Student: A serine on a target helix, with an aspartate and a leucine on either side, faces this nanobody. The target is a STAS domain-containing protein from Planctomycetota.

Target sequence: MSVKVEKYGNVAVLTPKEDLAGDIADVFTDKAKQVNAEGRFEVVIDCSEIDAFDSLGLEALLDLQARCEEDFGAVKLCGLSPTCAKILEITRLARRFETYADLEGAVRSFA

Starting nanobody: EVQLVESGGGVVQPGGSLRLSCVASRIDFRYAFFAWYRQTPGNQRDWLATIVSKAVTDYADSVKGRFTVSRDNAKNTVYLQMNSLRPEDTALYYCRDLLGDYWGQGTLVTVSS

Predicted complex (target, then binder):
């Protein structure tokens, strides 16, 4: 299982188990579309088990955020490693996402 | 080791255009992201544009609408199209592999009448 999905009320949590890169970005996108098809547009990405994004992974995150925002939701990130946080900063994407230290904080932010 | 080689710099009059190229080697170009910077004497390098993928780009306000970043993955090349050039665009222009933190040697652009 390369991407875990959990649900807390209307909030969906996607937890990649491998770096959000290459083929994992496709799996992530498929899971995210399933969550959106169920009517969930408040999404948390738990990044605590990964250490990198590549360009495909970043594009997948941005595509998901655009879809969620169209339905008045958002994508929020939690558990960013120093490396993942650096990638968002150097690509100038850090301002696109609210980030939280842990899963509980991110999920509660939608309440 | 990653190598980045910029080219396309030169002397151009105000209002003119140039296209810069950055050829990357020893990198899986499909999964990399790049940025263009410029530097004037005595100043730090200024960020100009970032390209994450063909569809995902971002620009500094000072160049938005005049400069366009693009990439050709088949040629391992990133481009910076610079239009409506002004004397203040005179600088040494660099491309950068953002994840690996590699820089090219730069290509000089001079905008002068």
């Amino acid at each position: 299982m390369s991407v875990k999905v959990e649900k807390y009320g209307n909030v969906a949590v996607l937890t990649p188990k491998e770096d959000l890169a290459g083929d994992i970005a496709d799996v992530f996108t498929d899971k995210a579309k399933q969550v959106n098809a169920e009517g969930r547009f408040e999404v948390v990405i738990d990044c605590s088990e990964i250490d990198a994004f590549d360009s495909l992974g970043l594009e997948a995150l941005l595509d998901l955020q655009a879809r969620c925002e169209e339905d008045f939701g958002a994508v929020k990130l939690c558990g960013l490693s120093p490396t993942c946080a650096k990638i968002l900063e150097i690509t100038r994407l850090a301002r696109r996402f609210e980030t939280y230290a842990d899963l509980e904080g991110a999920v509660r932010s939608f309440a | 080791e990653v190598q980045l080689v910029e080219s396309g710099g030169g002397v151009v009059q105000p209002g003119g255009s140039l296209r810069l190229s950055c050829v990357a080697s020893r990198i899986d170009f499909r999964y990399a992201f790049f940025a263009w910077y410029r530097q004037t004497p005595g100043n730090q390098r200024d960020w100009l544009a970032t390209i994450v993928s063909k569809a995902v780009t971002d620009y500094a306000d000072s160049v938005k609408g005049r400069f366009t970043v693009s990439r050709d993955n088949a040629k391992n090349t990133v481009y910076l199209q610079m239009n409506s050039l002004r004397p203040e665009d005179t600088a040494l222009y660099y491309c950068r592999d953002l994840l690996g933190d590699y820089w090219g040697q730069g290509t000089l652009v001079t905008v002068s009448s």

How do they meet?

Tutor: That serine, target Ser55, touches CDR1 and CDR2, while CDR3 rests on target Ile87 and Ile90. Numbering is sequential along each chain, not an antibody scheme. Every structure and outcome here is predicted; nothing is measured.

Student: Should F33S be avoided?

Tutor: Not necessarily; it is predicted to be neutral, and the start remains the incumbent, our best so far. In CDR1, Phe33 lies against target Asp54, Ser55, Leu58 and Thr91, whereas serine only grazes Ser55. New backbone hydrogen bonds from binder Tyr31 to Ser55 may compensate.

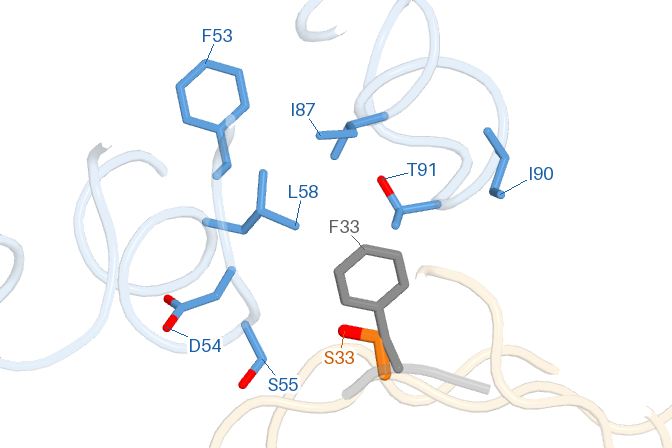
F33S, old side chain gray and new orange, with target residues including Ser55 and Leu58 in blue. Dashes in these pictures mark polar contacts in a single prediction; the text goes by what most predictions agree on, which may be fewer bonds.

Student: Does D58W reduce the binder's hold?

Tutor: Yes, the predicted hold is reduced, so the incumbent stays. Asp58 in CDR2 only brushes target Arg92. The tryptophan design cannot be placed reliably, so contacts offer no explanation.

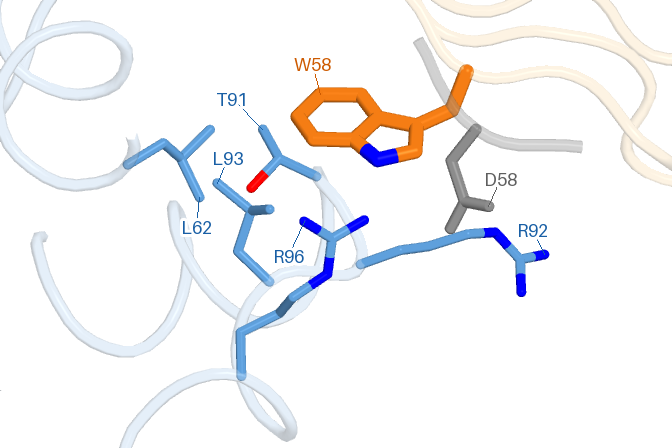
D58W near target Thr91, Arg92 and Leu93.

Student: Would you expect Y31F/F33M to loosen the hold?

Tutor: No, the modelled hold tightens, making this the incumbent. Both CDR1 positions keep their packing partners, and Phe31 adds a backbone-to-backbone hydrogen bond with target Ser55, although binder Arg30 loses its bond there. Either mutation could be responsible.

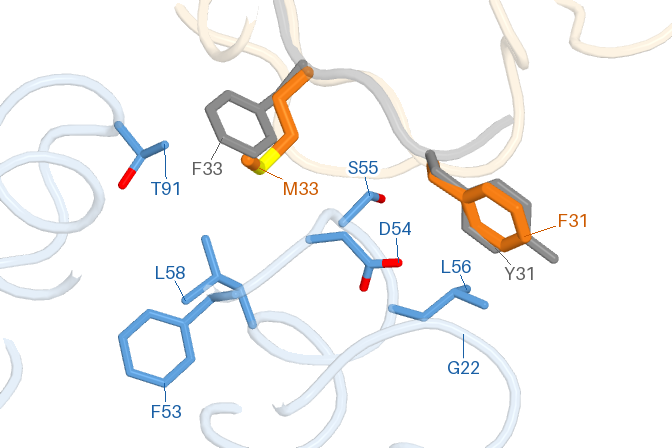
Y31F/F33M beside target Asp54, Ser55, Leu56 and Leu58.

Student: After S53G, how well does it bind?

Tutor: Better, by prediction, and glycine is carried forward. This CDR2 position trades a hydrogen bond to target Glu59 for a backbone bond to Ser55. The backbones of binder Ala32 and Lys54 gain bonds to Ser55 and Glu59 respectively. Removing the side chain may let the loops settle closer.

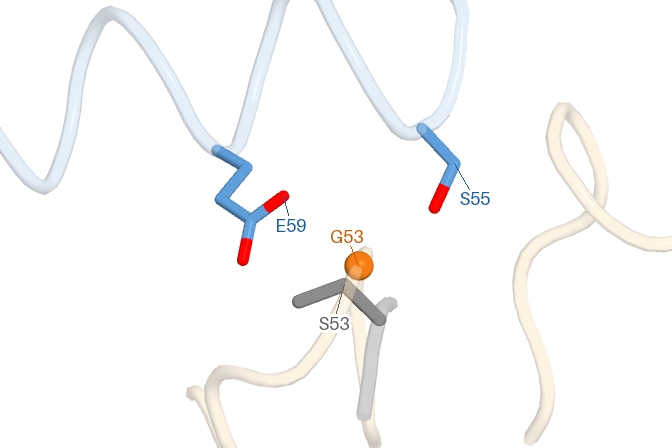
S53G beside target Ser55 and Glu59.

Student: Should M33F be avoided?

Tutor: Yes, predicted binding drops, so Met33 stays. The ring keeps methionine's partners and adds target Ile87, yet more contact does not help. Perhaps a flexible chain fits this surface with less strain.

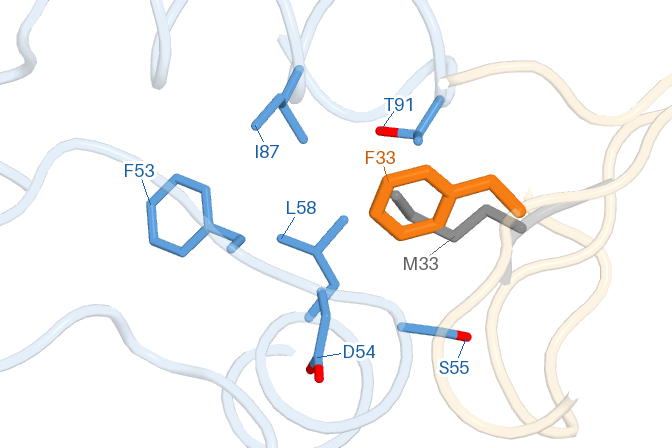
M33F among target Asp54, Leu58, Ile87 and Thr91.

Student: Does R30K/T57E weaken the hold?

Tutor: Yes, the computed hold is far weaker, and neither is kept. Binder position 30 skims the target either way. In CDR2, Thr57 hydrogen-bonds with target Thr91 and Arg96 and touches Leu93, while glutamate merely grazes Arg96. That loss is the likelier cause, though it is not isolated.

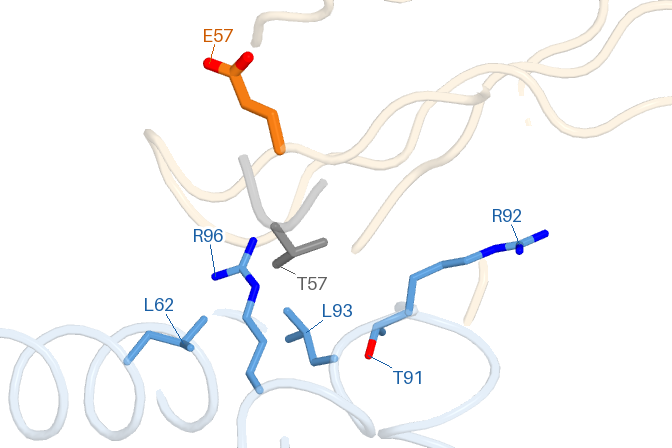
T57E near target Thr91, Leu93 and Arg96.

Student: Would you expect F31R to loosen it?

Tutor: No, it is predicted to tighten, giving a new incumbent. Arg31 preserves the packing against target Gly22, Asp54 and Leu56 and the backbone bond to Ser55. It adds a salt bridge to Asp54, which plausibly explains the gain.

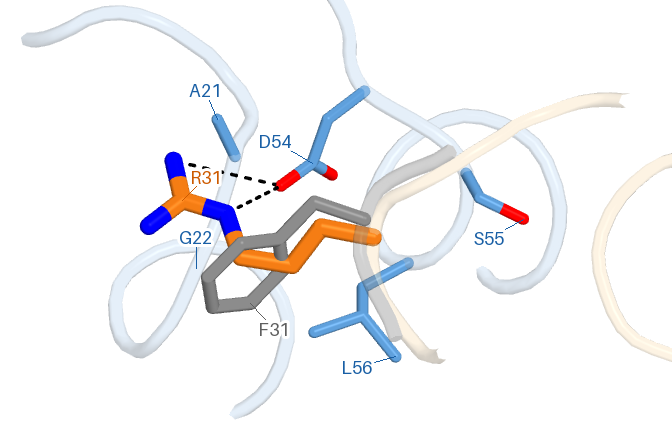
F31R beside target Gly22, Asp54 and Leu56.

Student: How does it bind after D58W/L98E?

Tutor: Better in the prediction, and both are retained. Binder Asp58, by now touching target Arg92 and salt-bridged to Arg95, gives way to a tryptophan that covers Leu62, Thr91 and Leu93 and hydrogen-bonds to Thr91's backbone. In CDR3, Glu98 gives up most of leucine's contact with target Ile90 and Thr91. A broad ring seems suited to those leucines, but D58W alone hurts the starting design, so any benefit presumably depends on the other mutations.

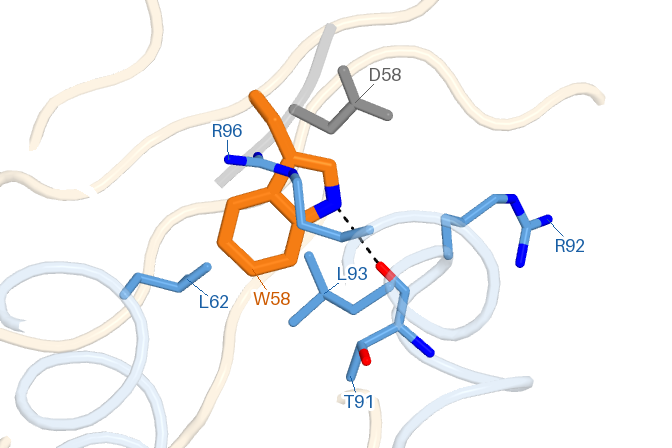
D58W near target Leu62, Thr91 and Leu93, with the old binder laid onto the new pose.

Student: Should M33F/W58S be avoided?

Tutor: Yes, modelled binding drops, and the incumbent stands. Binder Ser58 touches target Arg92 instead of tryptophan's hydrophobic patch, while Phe33 adds target Ile87 and Thr91. Since M33F is unfavorable alone, both may contribute.

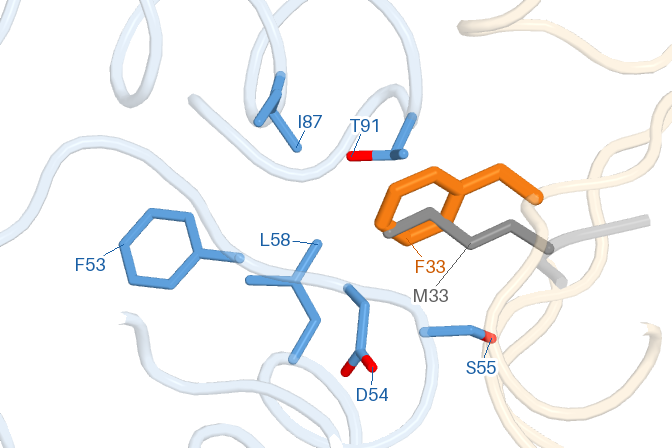
M33F near target Leu58, Ile87 and Thr91.

Student: Does R31A/E98G reduce the hold?

Tutor: Yes, the predicted hold is reduced, so both are dropped. Binder Ala31 keeps the backbone bond to target Ser55 but loses the salt bridge and the packing against Asp54 and Leu56. Position 98 hardly reaches the target either way, which suggests the missing arginine matters more.

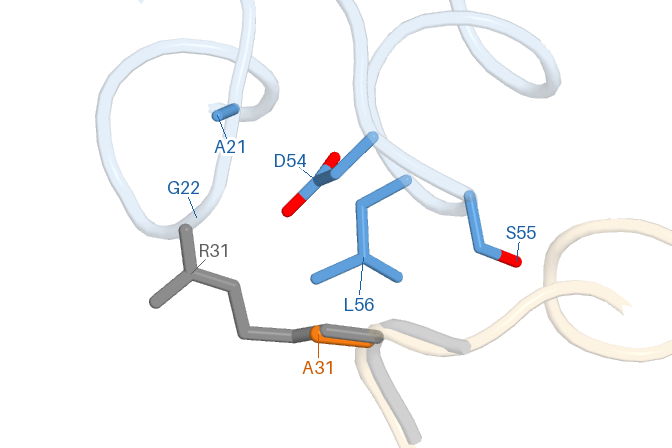
R31A beside target Asp54, Ser55 and Leu56.

Student: Would you expect V52L/G53K to loosen the hold?

Tutor: Yes, greatly, by prediction; the incumbent stays. In CDR2, Val52 nestles against target Ser55, Leu58 and Glu59, and Gly53 bonds to Ser55. Larger residues might crowd that helix, but no dependable pose emerges to show it.

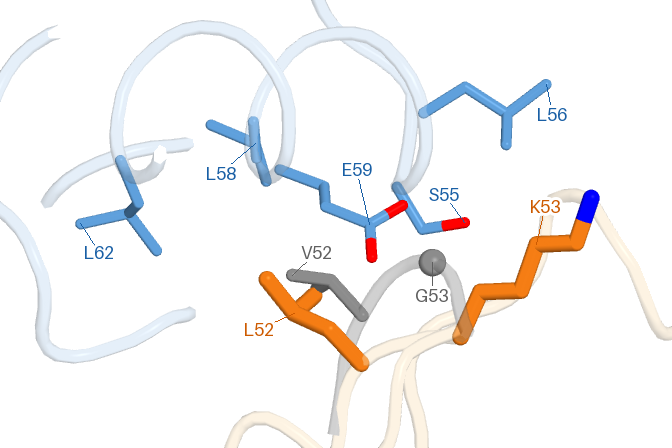
V52L/G53K facing target Ser55, Leu58 and Glu59.

Student: After G53S alone, how well does it bind?

Tutor: Far less well, as computed, so Gly53 and its backbone bond to target Ser55 remain. The serine design's placement is uncertain. Still, the swap favors glycine in both directions, suggesting tight space or a backbone shape that glycine adopts more easily.

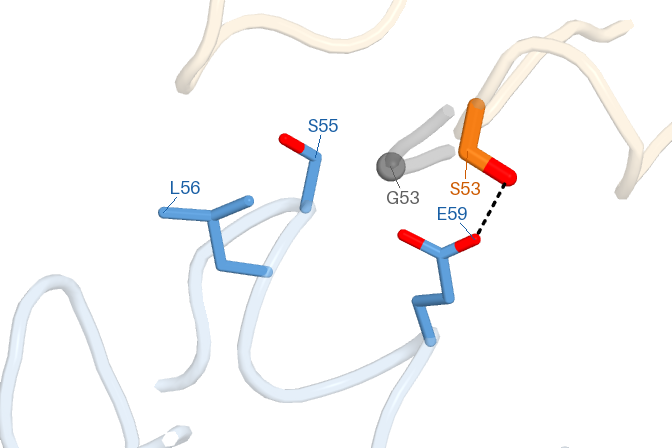
G53S near target Ser55, Leu56 and Glu59.

Student: Should V52I be avoided?

Tutor: Yes, expected binding drops, and valine stays. Isoleucine meets the same target residues, while binder Val56 loses target Leu62 and CDR1 gains some contact. The extra methyl group may nudge CDR2 out of position.

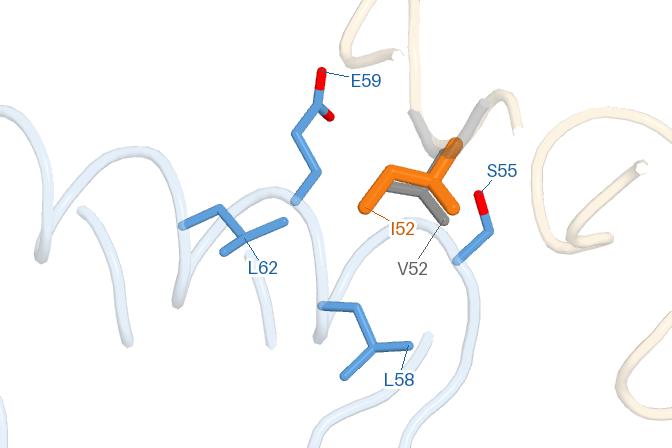
V52I against target Ser55, Leu58, Glu59 and Leu62.

Student: Does K54N/L99Y lessen the hold?

Tutor: No, the predicted hold is about the same, and the incumbent remains. Binder position 54 bonds to target Glu59 through its backbone, which asparagine also supplies. In CDR3, Tyr99 keeps target Ile87 and adds Ile90, while binder Arg31 loses target Leu56.

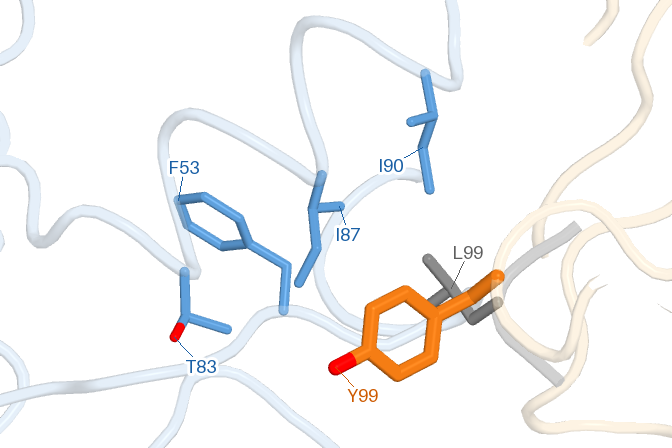
L99Y beside target Ile87 and Ile90.

Student: Would you expect R30W/G53N to loosen it?

Tutor: Yes, the modelled hold loosens sharply, and neither is adopted. Binder Trp30 is as peripheral as arginine. Asn53 hydrogen-bonds to target Ser55 and Glu59, but binder Met33 loses target Asp54 and Ser55, and Arg31 loses Leu56. The asparagine may make its contacts at CDR1's expense.

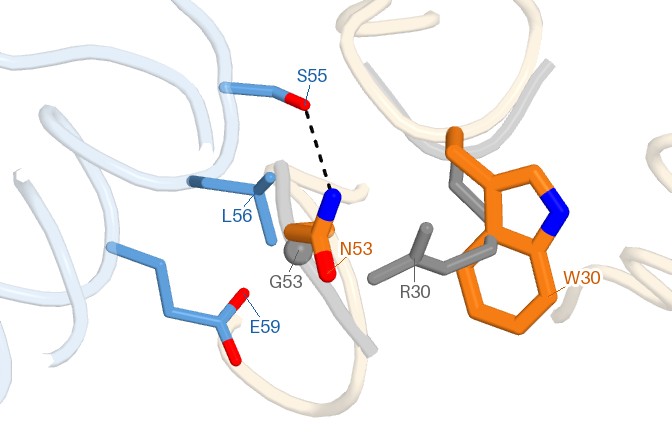
R30W/G53N near target Ser55, Leu56 and Glu59.

Student: How well does it bind after V52W/G53A?

Tutor: Far less well, the prediction says, so the incumbent holds. Binder Trp52 reaches target Leu62 and Leu93 but leaves Ser55, and Ala53 adds Leu56 and Glu59. Meanwhile, binder Arg31 and Ala32 lose their backbone bonds to Ser55. Added bulk may be levering CDR1 away.

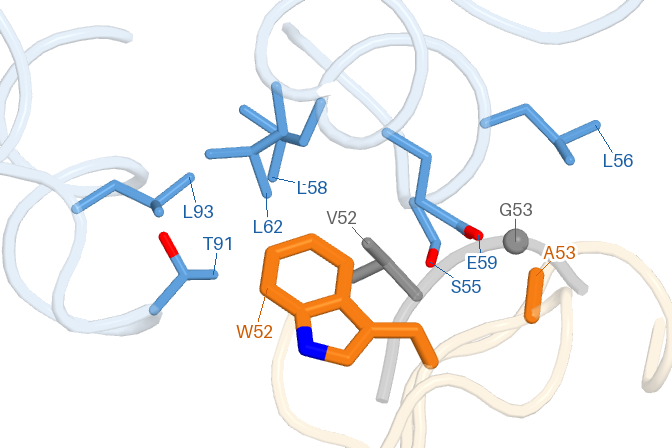
V52W/G53A facing target Ser55, Glu59, Leu62 and Leu93.

Student: Should R30Q/R31Q be avoided?

Tutor: Yes, predicted binding falls steeply, and both arginines stay. Neutral glutamine cannot reproduce Arg31's salt bridge to target Asp54, whereas Arg30 has little contact to lose. Without a trustworthy pose, that explanation is tentative.

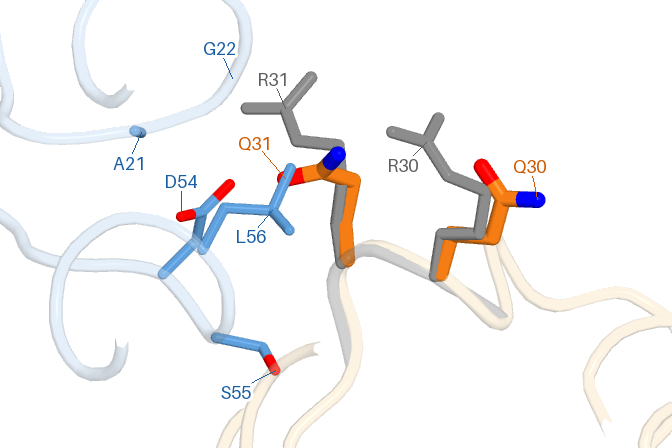
R30Q/R31Q near target Asp54, Ser55 and Leu56, with the variant laid onto the earlier design's pose.

Student: Does M33Y/W58T reduce the hold?

Tutor: Yes, the computed hold is greatly reduced, and neither is kept. Binder Tyr33 gains hydrogen bonds to the backbone of target Phe53 and Asp54, but Thr58 exchanges the Leu62, Thr91 and Leu93 patch for Arg92. As with M33F/W58S, both the ring and the lost tryptophan may cost something.

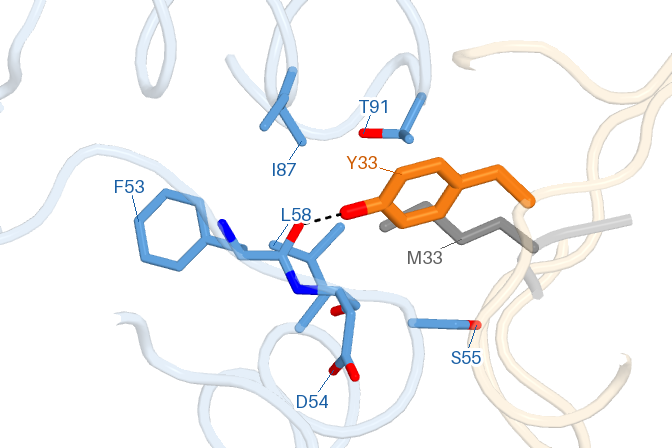
M33Y beside target Phe53, Asp54, Leu58 and Ile87.

Student: Which design is best overall?

Tutor: The one carrying Y31R/F33M/S53G/D58W/L98E. It is predicted to bind far better than the start, with a confidently modelled interface.

Final sequence: EVQLVESGGGVVQPGGSLRLSCVASRIDFRRAMFAWYRQTPGNQRDWLATIVGKAVTWYADSVKGRFTVSRDNAKNTVYLQMNSLRPEDTALYYCRDELGDYWGQGTLVTVSS

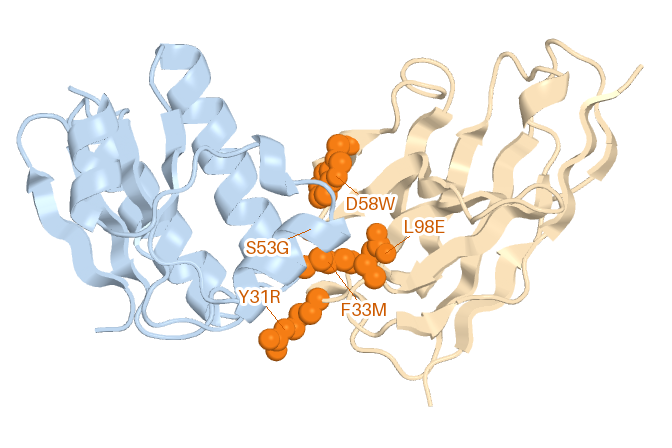
The final complex, target pale blue and binder pale orange, with side chains that differ from the start as orange spheres.

Student: What does this target want from a binder?

Tutor: The predictions favor backbone hydrogen bonds to target Ser55 from binder positions 31, 32 and 53. Around these, they favor arginine at 31 to pair with target Asp54, flexible methionine at 33, compact valine at 52 and glycine at 53. In that setting, binder Trp58 appears to suit target Leu62 and Leu93, and binder Thr57 seems worth preserving. Binder positions 54 and 99 tolerate the one pair tried, while Glu98's own contribution is unresolved. The predictions argue against rings at 33, extra bulk at 52 or 53, and giving up Arg31 or Trp58, even when the replacement offers new contacts.